# A Minibinder Against a YncE Family Protein: A Case Study in Molecular Recognition

The target is a YncE family protein from a Nocardia species, and the chain shown may be only one domain of it. Proteins of this family are typically built from repeated β-strands arranged as a propeller.

Target sequence: MGSGSYAVDPVTKSVVGSIDSPVGGELLVVDPRTNTAFITSDSKIVVLDLAKGVYAGTIDLGHRGYWIAIDPAAGNVYVPASGTSGSAGLTVIDTATRTVKGVINIGDSAEGITADPLSHKVYVRPLASEIIVVEPCATMKCN

The binder is a minibinder of 74 residues.

Starting binder sequence: DRFDSAVARFDGILYVPALSDDDDDDDDPDGWLVARYLDEDGNIVEVAEPARGRAALEELLSDIPGPILSLSLR

The two are predicted to dock like this:
Amino acid sequence: MGSGSYAVDPVTKSVVGSIDSPVGGELLVVDPRTNTAFITSDSKIVVLDLAKGVYAGTIDLGHRGYWIAIDPAAGNVYVPASGTSGSAGLTVIDTATRTVKGVINIGDSAEGITADPLSHKVYVRPLASEIIVVEPCATMKCN
Amino acid sequence: DRFDSAVARFDGILYVPALSDDDDDDDDPDGWLVARYLDEDGNIVEVAEPARGRAALEELLSDIPGPILSLSLR
Repeated sequence: MGSGSYAVDPVTKSVVGSIDSPVGGELLVVDPRTNTAFITSDSKIVVLDLAKGVYAGTIDLGHRGYWIAIDPAAGNVYVPASGTSGSAGLTVIDTATRTVKGVINIGDSAEGITADPLSHKVYVRPLASEIIVVEPCATMKCN
Repeated sequence: DRFDSAVARFDGILYVPALSDDDDDDDDPDGWLVARYLDEDGNIVEVAEPARGRAALEELLSDIPGPILSLSLR
């Protein structure tokens, strides 16, 4: 339809399919343990089942989100409030239940995020300050 | 590596979210869809298109003479 994601074969350099969803998206991460994609779209996360090639639902963030990171072994997707948002939260999504398990206050909206899957630390670039290091698995349950 | 968060790779396929007209808060594209490839001489070459819809994606892919090293959103 008009919204969704395109499947691209990087060898043939062609669009080989698509997955329709009620809204489009911007940035995404994949959980390779479950073959699930999580895509930011305004205040929602679009979930795709990549193995079946289908839309698998939506998660409400409670704030605008753009940047997204994943720590698959910890079972967490991280979505900070975007630069256009009035929120200062870092939303943590449980990959197994596909629900929000917590929000960490980072004091600002973010312009970037990276998760380190070995240390389970999360590095957030706020709008107006230096990089913040967050340790979600020190304060909330992780796998 | 913020570029990696724009594209998912699964089973040899890249998944690229459509940047649709539903993105009302951003009059410009959120960025550029950027591909890198290795040319015949071993140099890394970069090509970019505004990240908007299937047509921009297909135009970017048509400009690449060999397999893609990476595809990201800048």

Every structure and every verdict on binding below is computed, not measured.

The site on the target is made mostly of strands. One stretch runs from Gly2 to Asp9 and continues through the loop residue Pro10; Lys13, Val15 and Val16 lie close by. Beside it are Glu26 to Val30, Asn35 and Ile39, with Leu50 and Ala51 in a loop. Much of this surface is greasy, but strand backbones are exposed too, and Lys13 and Glu26 add charge.

The starting binder meets the site in two ways. Its first strand, residues 14 to 18, pairs backbone to backbone with the target, while a helix sets Arg54, Leu57 and Leu61 against Tyr6, Val8, Val15 and their neighbors. Each trial below changes the template, meaning the best design so far.

## 1. Asp22→Arg and Asp25→Glu

Asp22→Arg with Asp25→Glu: predicted binding holds steady against the template, which stays unchanged. Both positions lie in an acidic binder loop, and neither side chain, old or new, keeps a lasting contact with the target. The first swap reverses a charge and the second preserves one. Distance from the interface probably explains why neither matters much.

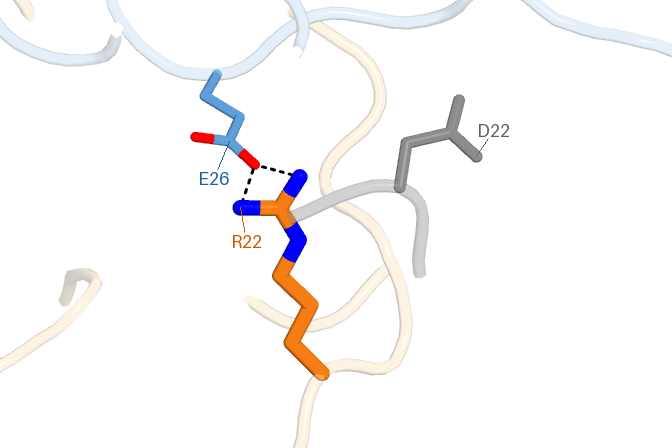
Close-up of Asp22→Arg, new side chain orange and old one gray on the earlier binder laid onto the new pose, with the target's Glu26 in blue. In every panel, a dashed line is a polar contact in that particular model; a bond that most other predictions lack is treated as absent in the text.

## 2. Glu58→Tyr and Leu61→Met

Against the template, the Glu58→Tyr, Leu61→Met variant is predicted to lose on affinity, and it is set aside. Both residues sit on the binder's helix. Leu61 rests on the target's Val8, Lys13 and Ser14, while Glu58 only grazes Val15. The model gives no trustworthy pose for the variant, so its new contacts cannot be read, nor the loss assigned to either swap.

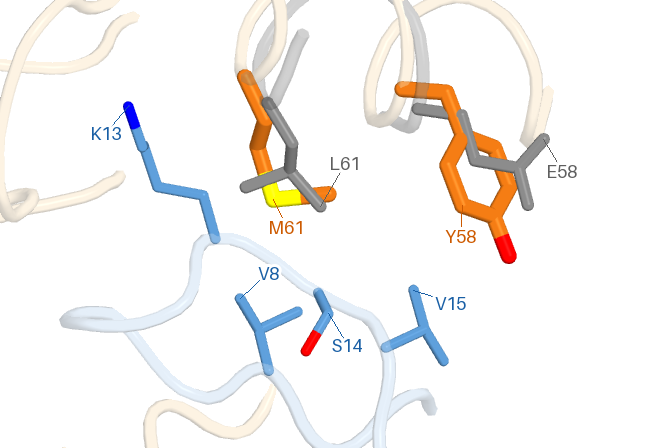
Close-up of Leu61→Met and Glu58→Tyr, with the target's Val8, Lys13, Ser14 and Val15.

## 3. Ser5→Trp and Gly12→Gln

The paired substitution Ser5→Trp and Gly12→Gln is predicted to reduce affinity for the target, so the template stands. In the template, loop residue Ser5 forms a backbone-to-backbone hydrogen bond with the target's Leu28, and Gly12 lightly touches Pro10. Both swaps put a much larger side chain where a small one, or none, had been. Crowding is a plausible cause, though the variant's pose is too uncertain to show it.

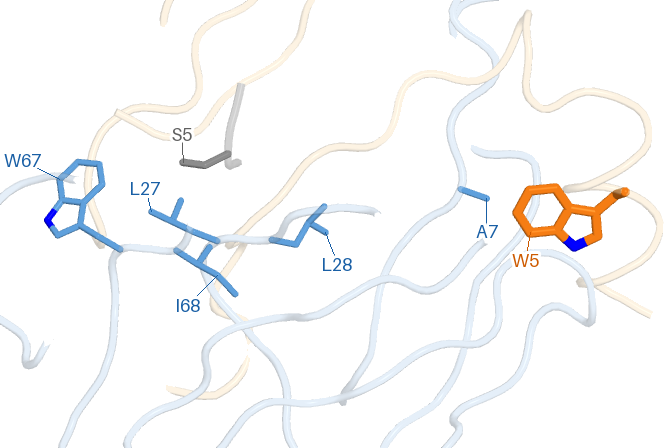
Close-up of Ser5→Trp, the variant laid onto the earlier design's pose, with the target's Ala7, Leu27, Leu28, Trp67 and Ile68.

## 4. Ala8→Leu and Leu14→Pro

In the Ala8→Leu, Leu14→Pro variant, recognition of the target is predicted to be poorer than in the template, which is kept. Ala8 nestles against the target's Leu28 and Val30. Leu14, in the binder's first strand, shares a backbone hydrogen bond with Val8 and covers Pro10. Proline is a poor fit for a hydrogen-bonded strand, which may be part of the trouble, but no reliable pose emerges and Ala8→Leu could contribute.

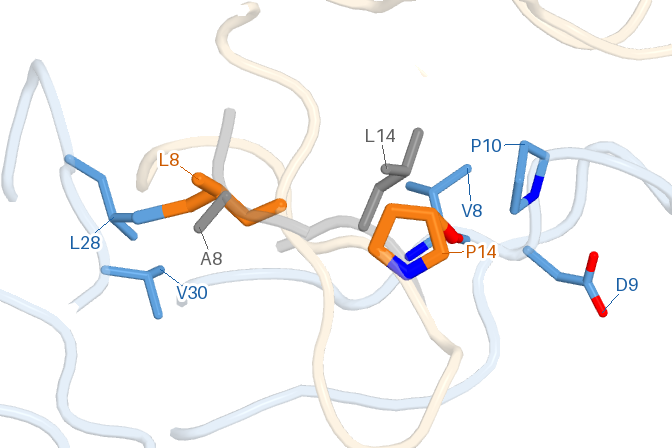
Close-up of Leu14→Pro and Ala8→Leu, with the target's Val8, Asp9, Pro10, Leu28 and Val30.

## 5. Arg2→Gln and Tyr15→Lys

The pair Arg2→Gln and Tyr15→Lys counts as a predicted loser for binding the target, and the template is unchanged. Arg2 lies against the target's Trp67. Tyr15, on the first strand, covers Ala7, Ile19 and Leu50, all nonpolar. A charged lysine would be expected to suit that patch less well than an aromatic ring, though the variant's pose is unreliable and the loss of Arg2 may matter as well.

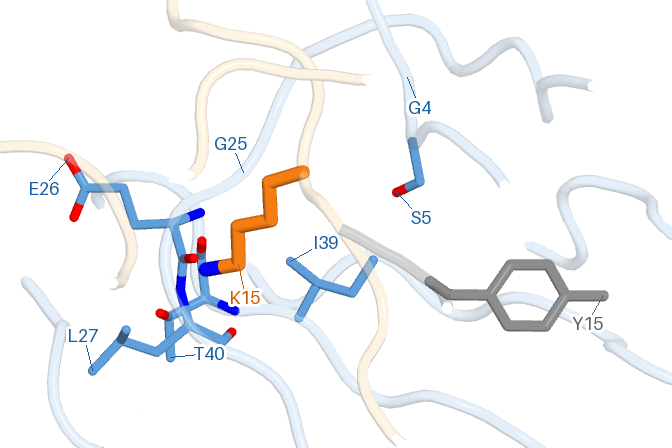
Close-up of Tyr15→Lys, the variant laid onto the earlier design's pose, with target residues including Gly25, Glu26, Leu27 and Ile39.

## 6. Ser5→Asn and Tyr15→Trp

Ser5→Asn with Tyr15→Trp: binding is predicted to hold steady against the template, which is retained. Trp15 keeps Tyr15's contacts with the target's Ala7, Ile19 and Leu50 and adds Tyr6 and Leu28. Asn5, however, gives up the backbone bond to Leu28 and leans on Leu27 instead, and the binder's Ala18 no longer covers Tyr6. The larger aromatic surface may be offset by these losses.

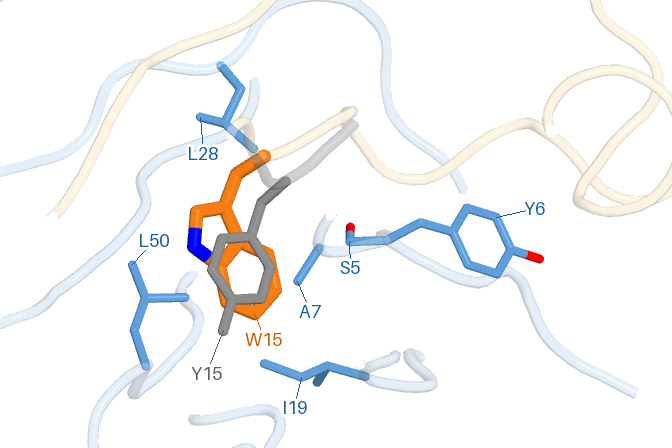
Close-up of Tyr15→Trp, with the target's Ser5, Tyr6, Ala7, Ile19, Leu28 and Leu50.

## 7. Asp1→Thr and Leu19→Phe

Against the template, the Asp1→Thr, Leu19→Phe variant is predicted to tie on affinity, so nothing is carried forward. Asp1 only brushes the target's Thr114, and Thr1 loses even that. Phe19 adds faint touches to Gly2 and Ser3 alongside Gly25, which Leu19 already grazed. Elsewhere, the binder's Phe3 gains Arg125 and Ile131 while Ser5 loses its backbone bond to Leu28. Gains and losses seem to cancel.

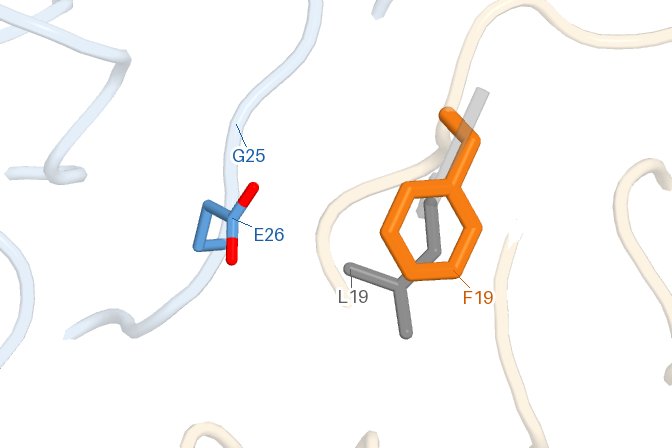
Close-up of Leu19→Phe, with the target's Gly25 and Glu26.

## 8. Ala18→Val and Ser70→Ala

The paired substitution Ala18→Val and Ser70→Ala is predicted to enhance affinity for the target, and it becomes the new template. Residue 18 closes the binder's first strand. Val18 keeps the backbone hydrogen bonds to the target's Gly4 and Gly25 and the contact with Tyr6, and it now also packs against Gly4. Residue 70 has no lasting contact before or after. The likeliest reason is valine's slightly larger nonpolar surface, though the trial does not separate the two swaps.

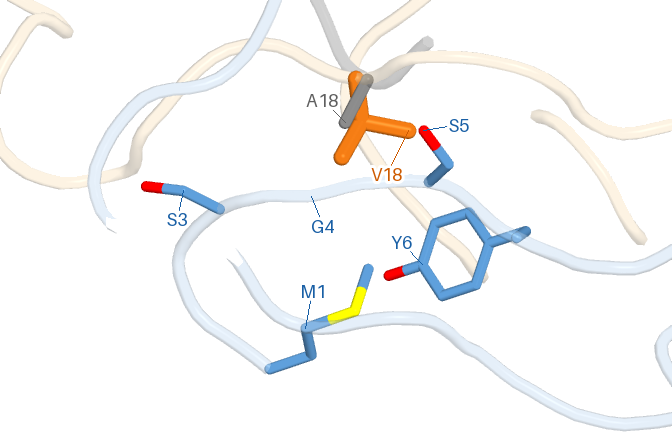
Close-up of Ala18→Val, with the target's Met1, Ser3, Gly4, Ser5 and Tyr6.

## 9. Val7→Asp and Ile13→His

In the Val7→Asp, Ile13→His variant, recognition of the target is predicted to be improved over the template, and both swaps are carried forward. Val7 merely grazed the target's Leu28; Asp7 forms a backbone-to-backbone hydrogen bond with Val30 and rests on Ile70. His13 keeps Asp9, gains Val16, and gives up Ala7 and Val8. Ser5's backbone bond to Leu28 disappears. A polar histidine plausibly suits acidic Asp9 better than isoleucine does, but the two swaps share the credit.

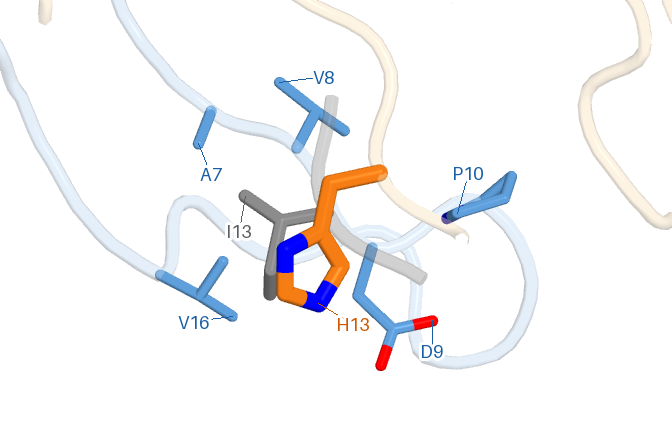
Close-up of Ile13→His, with the target's Ala7, Val8, Asp9, Pro10 and Val16.

## 10. Arg2→Val and Leu14→Pro

The pair Arg2→Val and Leu14→Pro is, by prediction, a heavy loser for binding the target, and the template stays. Arg2 had a hydrogen bond to the target's Tyr66 and lay on Trp67; Val2 has no steady contact. Pro14 only skims Val8, Asp9 and Pro10, without the backbone bond Leu14 made to Val8. The whole pose shifts, and Asp7 loses its bond to Val30. Losing polar and backbone anchors together probably accounts for much of the drop.

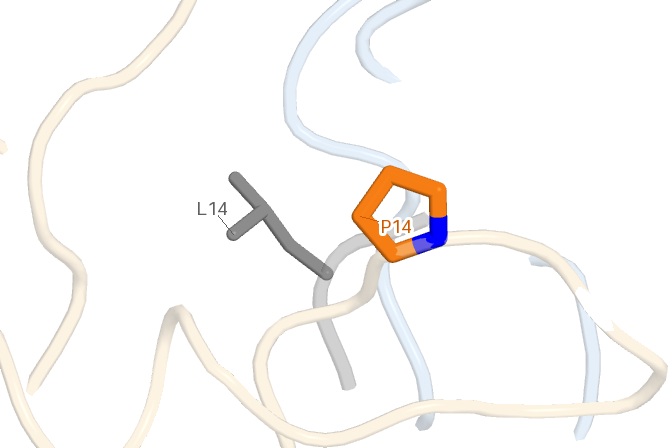
Close-up of Leu14→Pro, with the old binder laid onto the new pose and no target residue drawn.

## 11. Ile64→Val and Ile68→Val

Ile64→Val with Ile68→Val: binding is predicted to improve over the template, and the variant replaces it. Both loop residues keep their roles. Val64 retains its backbone hydrogen bond to the target's Lys13 and packs there, while Val68 keeps its backbone bond with Pro10 and its contacts with Pro10 and Lys13. Nearby, Leu57 gains Val8 and Leu61 loses Ser14. Such small changes do not clearly explain the gain; perhaps the slimmer side chains simply fit better.

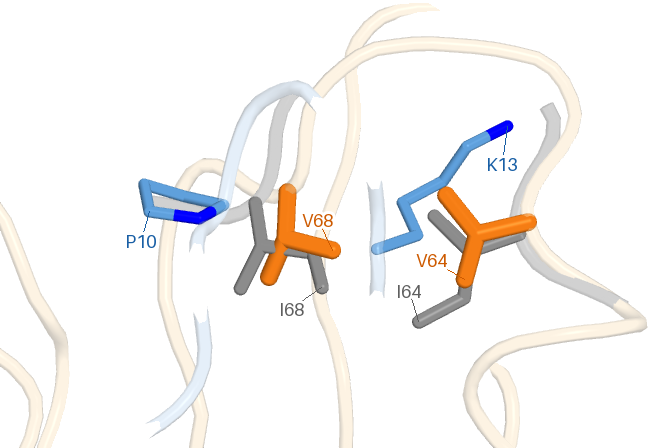
Close-up of Ile68→Val and Ile64→Val, with the target's Pro10 and Lys13.

## 12. Leu19→Pro and Asp22→Glu

Against the template, the Leu19→Pro, Asp22→Glu variant is predicted to win on affinity, and it becomes the template. Leu19 faintly touched the target's Gly25; Pro19 faintly touches Ser3. Residue 22 stays clear of the target and keeps its negative charge. The more visible changes are indirect: Val18 gains a backbone hydrogen bond to Ser3, Asp7 settles on Ile70, and Phe10 trades Ala51 for Val30. That extra bond may help, but neither swap can be credited alone.

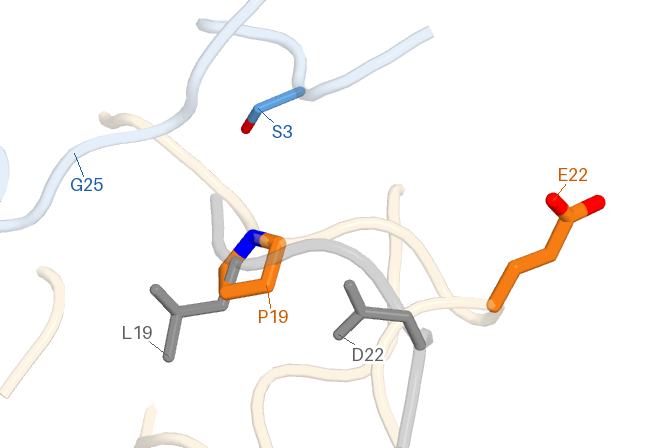
Close-up of Leu19→Pro and Asp22→Glu, with the target's Ser3 and Gly25.

## 13. Phe10→Met and Leu73→Tyr

The paired substitution Phe10→Met and Leu73→Tyr is predicted to reduce affinity for the target, so the template holds. Met10 keeps Phe10's contacts with the target's Val30, Asn35 and Leu50 and even adds Pro32. Tyr73, by contrast, only skims Glu26 and Leu27, where Leu73 packed firmly on Glu26. His13 also loses Val8. The weakened contact at 73 may contribute, as may the loss of an aromatic ring at 10.

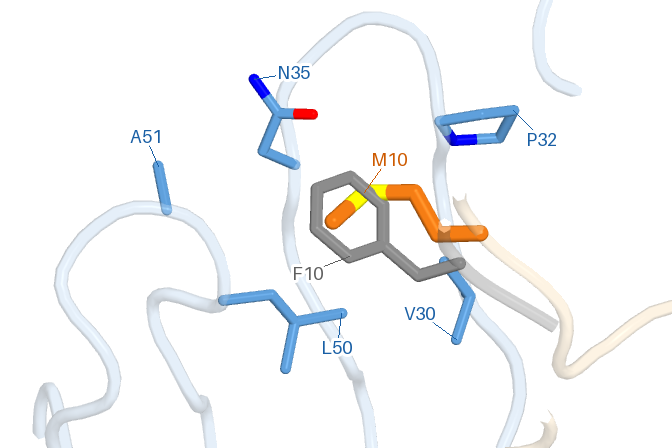
Close-up of Phe10→Met, with the target's Val30, Pro32, Asn35, Leu50 and Ala51.

## 14. Ala8→Asn and Pro17→Thr

In the Ala8→Asn, Pro17→Thr variant, recognition of the target is predicted to equal that of the template, which is kept. Asn8 touches Leu28 and Val30 as lightly as Ala8 did. Thr17 gains a hydrogen bond to the target's Ser5 and keeps Gly25 and Ile39, but drops Glu26 and Leu28. A polar gain seems to offset the lost packing.

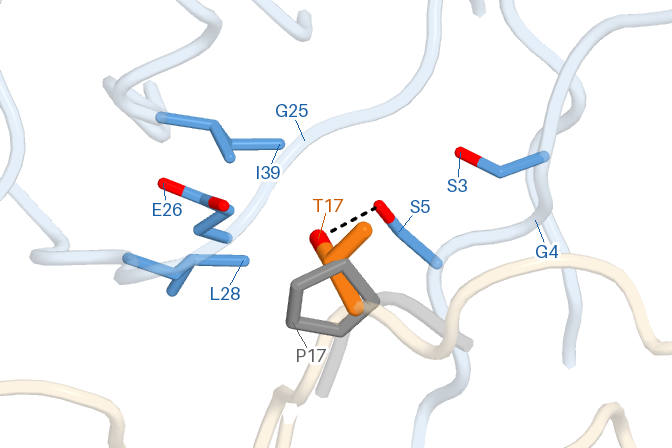
Close-up of Pro17→Thr, with target residues including Ser5, Gly25, Glu26, Leu28 and Ile39.

## 15. Ala8→Asn and Tyr15→Ile

The pair Ala8→Asn and Tyr15→Ile is predicted to be neutral for binding the target, and the template remains. Asn8 again matches alanine's light touch. Ile15 keeps the target's Ala7 and Leu28 but exchanges Leu50 for Val30, while Phe10 gives up Val30. Ile15 is still nonpolar, which probably explains why this greasy patch accepts it.

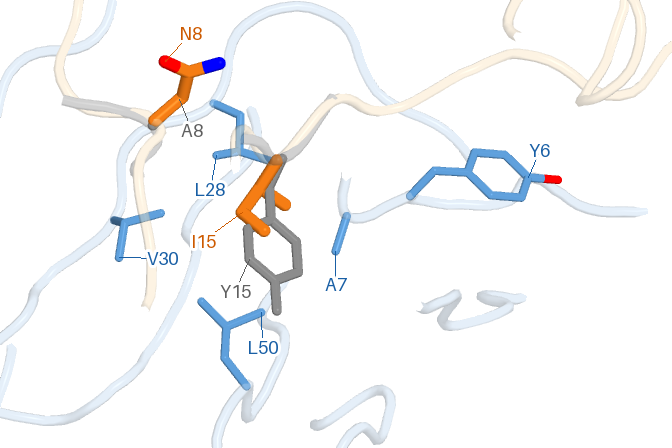
Close-up of Tyr15→Ile and Ala8→Asn, with the target's Tyr6, Ala7, Leu28, Val30 and Leu50.

## 16. Asp1→Asn and Leu57→Ala

Asp1→Asn with Leu57→Ala: binding is predicted to deteriorate sharply versus the template, which stays. Leu57, on the helix, packs against the target's Tyr6, Val8 and Val15. Ala57 barely reaches Tyr6 and Val15 and misses Val8. Asn1 loses only a faint touch to Arg125. The shortened side chain at 57 is the likelier cause, since it strips nonpolar contact from the helix, though the swaps were made together.

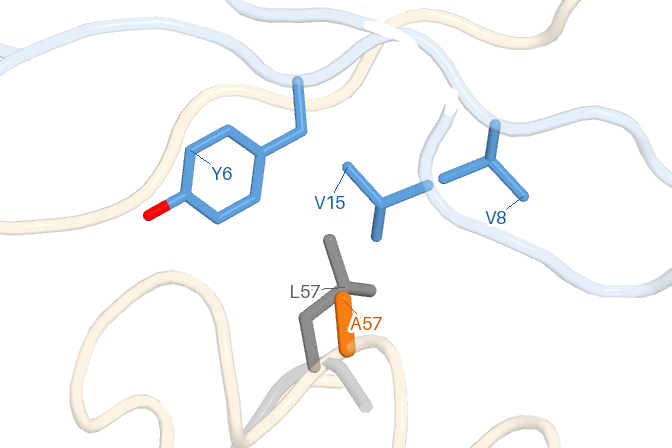
Close-up of Leu57→Ala, with the target's Tyr6, Val8 and Val15.

## 17. Glu58→Lys and Pro65→Leu

Against the template, the Glu58→Lys, Pro65→Leu variant is predicted to lose heavily on affinity, and it is dropped. Glu58 barely met the target's Val15, and Lys58 has no steady contact. Leu65 grazes Lys13 just as Pro65 did. Val18's backbone bond to Ser3 and Arg54's contact with Val15 are also lost. These changes look too modest to explain so large a drop.

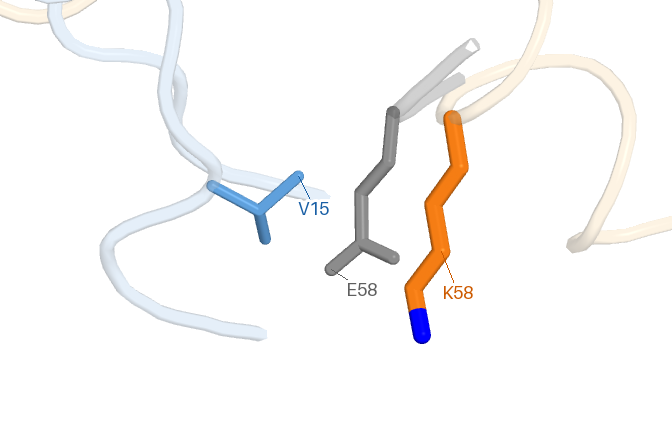
Close-up of Glu58→Lys, with the target's Val15.

## 18. Leu14→Phe and Val18→Leu

The paired substitution Leu14→Phe and Val18→Leu is predicted to reduce affinity for the target by a wide margin, leaving the template in place. Yet the listed contacts survive: Phe14 keeps its backbone bond with Val8 and its packing on Pro10, and Leu18 keeps its backbone bonds to Ser3 and Gly4 and its contact with Tyr6. The contacts therefore do not explain the result. Bulkier side chains may strain the strand, but that is only a guess.

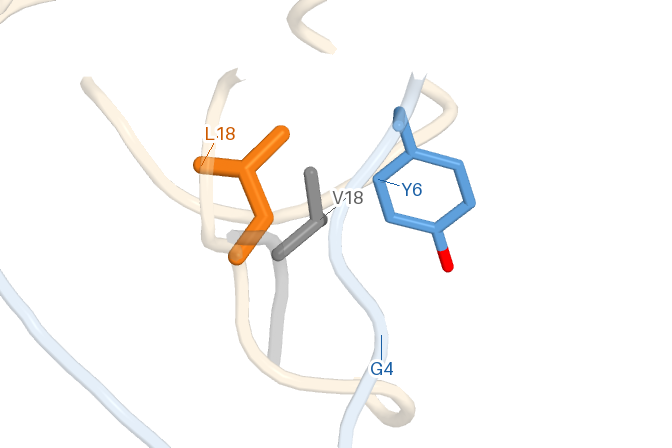
Close-up of Val18→Leu, with the target's Gly4 and Tyr6.

## The final design

The best design overall is the one reached in trial 12. It combines Val7→Asp, Ile13→His, Ala18→Val, Leu19→Pro, Asp22→Glu, Ile64→Val, Ile68→Val and Ser70→Ala, and its predicted binding is far better than the starting design's.

Final binder sequence: DRFDSADARFDGHLYVPVPSDEDDDDDDPDGWLVARYLDEDGNIVEVAEPARGRAALEELLSDVPGPVLALSLR

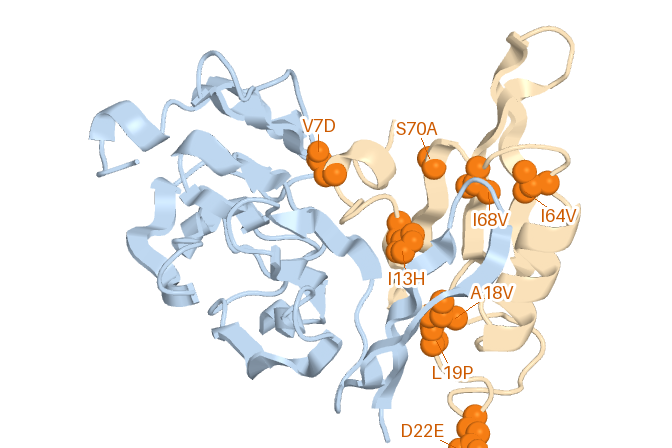
The whole final complex, target pale blue and binder pale orange, with side chains that differ from the start shown as orange spheres.

## What this target wants from a binder

The predictions favor a first strand that keeps its backbone pairing with the target. Leu14 serves this well: both pairs containing Pro14 fare worse, and Phe14 appears in a poor pair despite keeping its contacts. At 18, compact valine belongs to a winning pair and leucine to a losing one. Position 15 needs nonpolar surface, since Tyr, Trp and Ile come out level while Lys sits in a losing pair.

On the helix, Leu57 should keep its full length against Tyr6, Val8 and Val15. Leu61 and Glu58 are also best left alone, although every swap there came with another. Valines at 64 and 68 suit the region around Pro10 and Lys13, and Asp7 with His13 is favored as a pair.

Arg2, Phe10 and Leu73 deserve caution, because each changed only within losing pairs. There is more freedom at 8, where Asn is tolerated, and at 17, where Thr is. Loop positions 19 and 22 also accept change, and Pro19 with Glu22 is the favored combination. Above all, the predictions advise against proline at 14 and a shortened side chain at 57, and they counsel caution about bulk beyond leucine at 14 or beyond valine at 18, which were tried only together.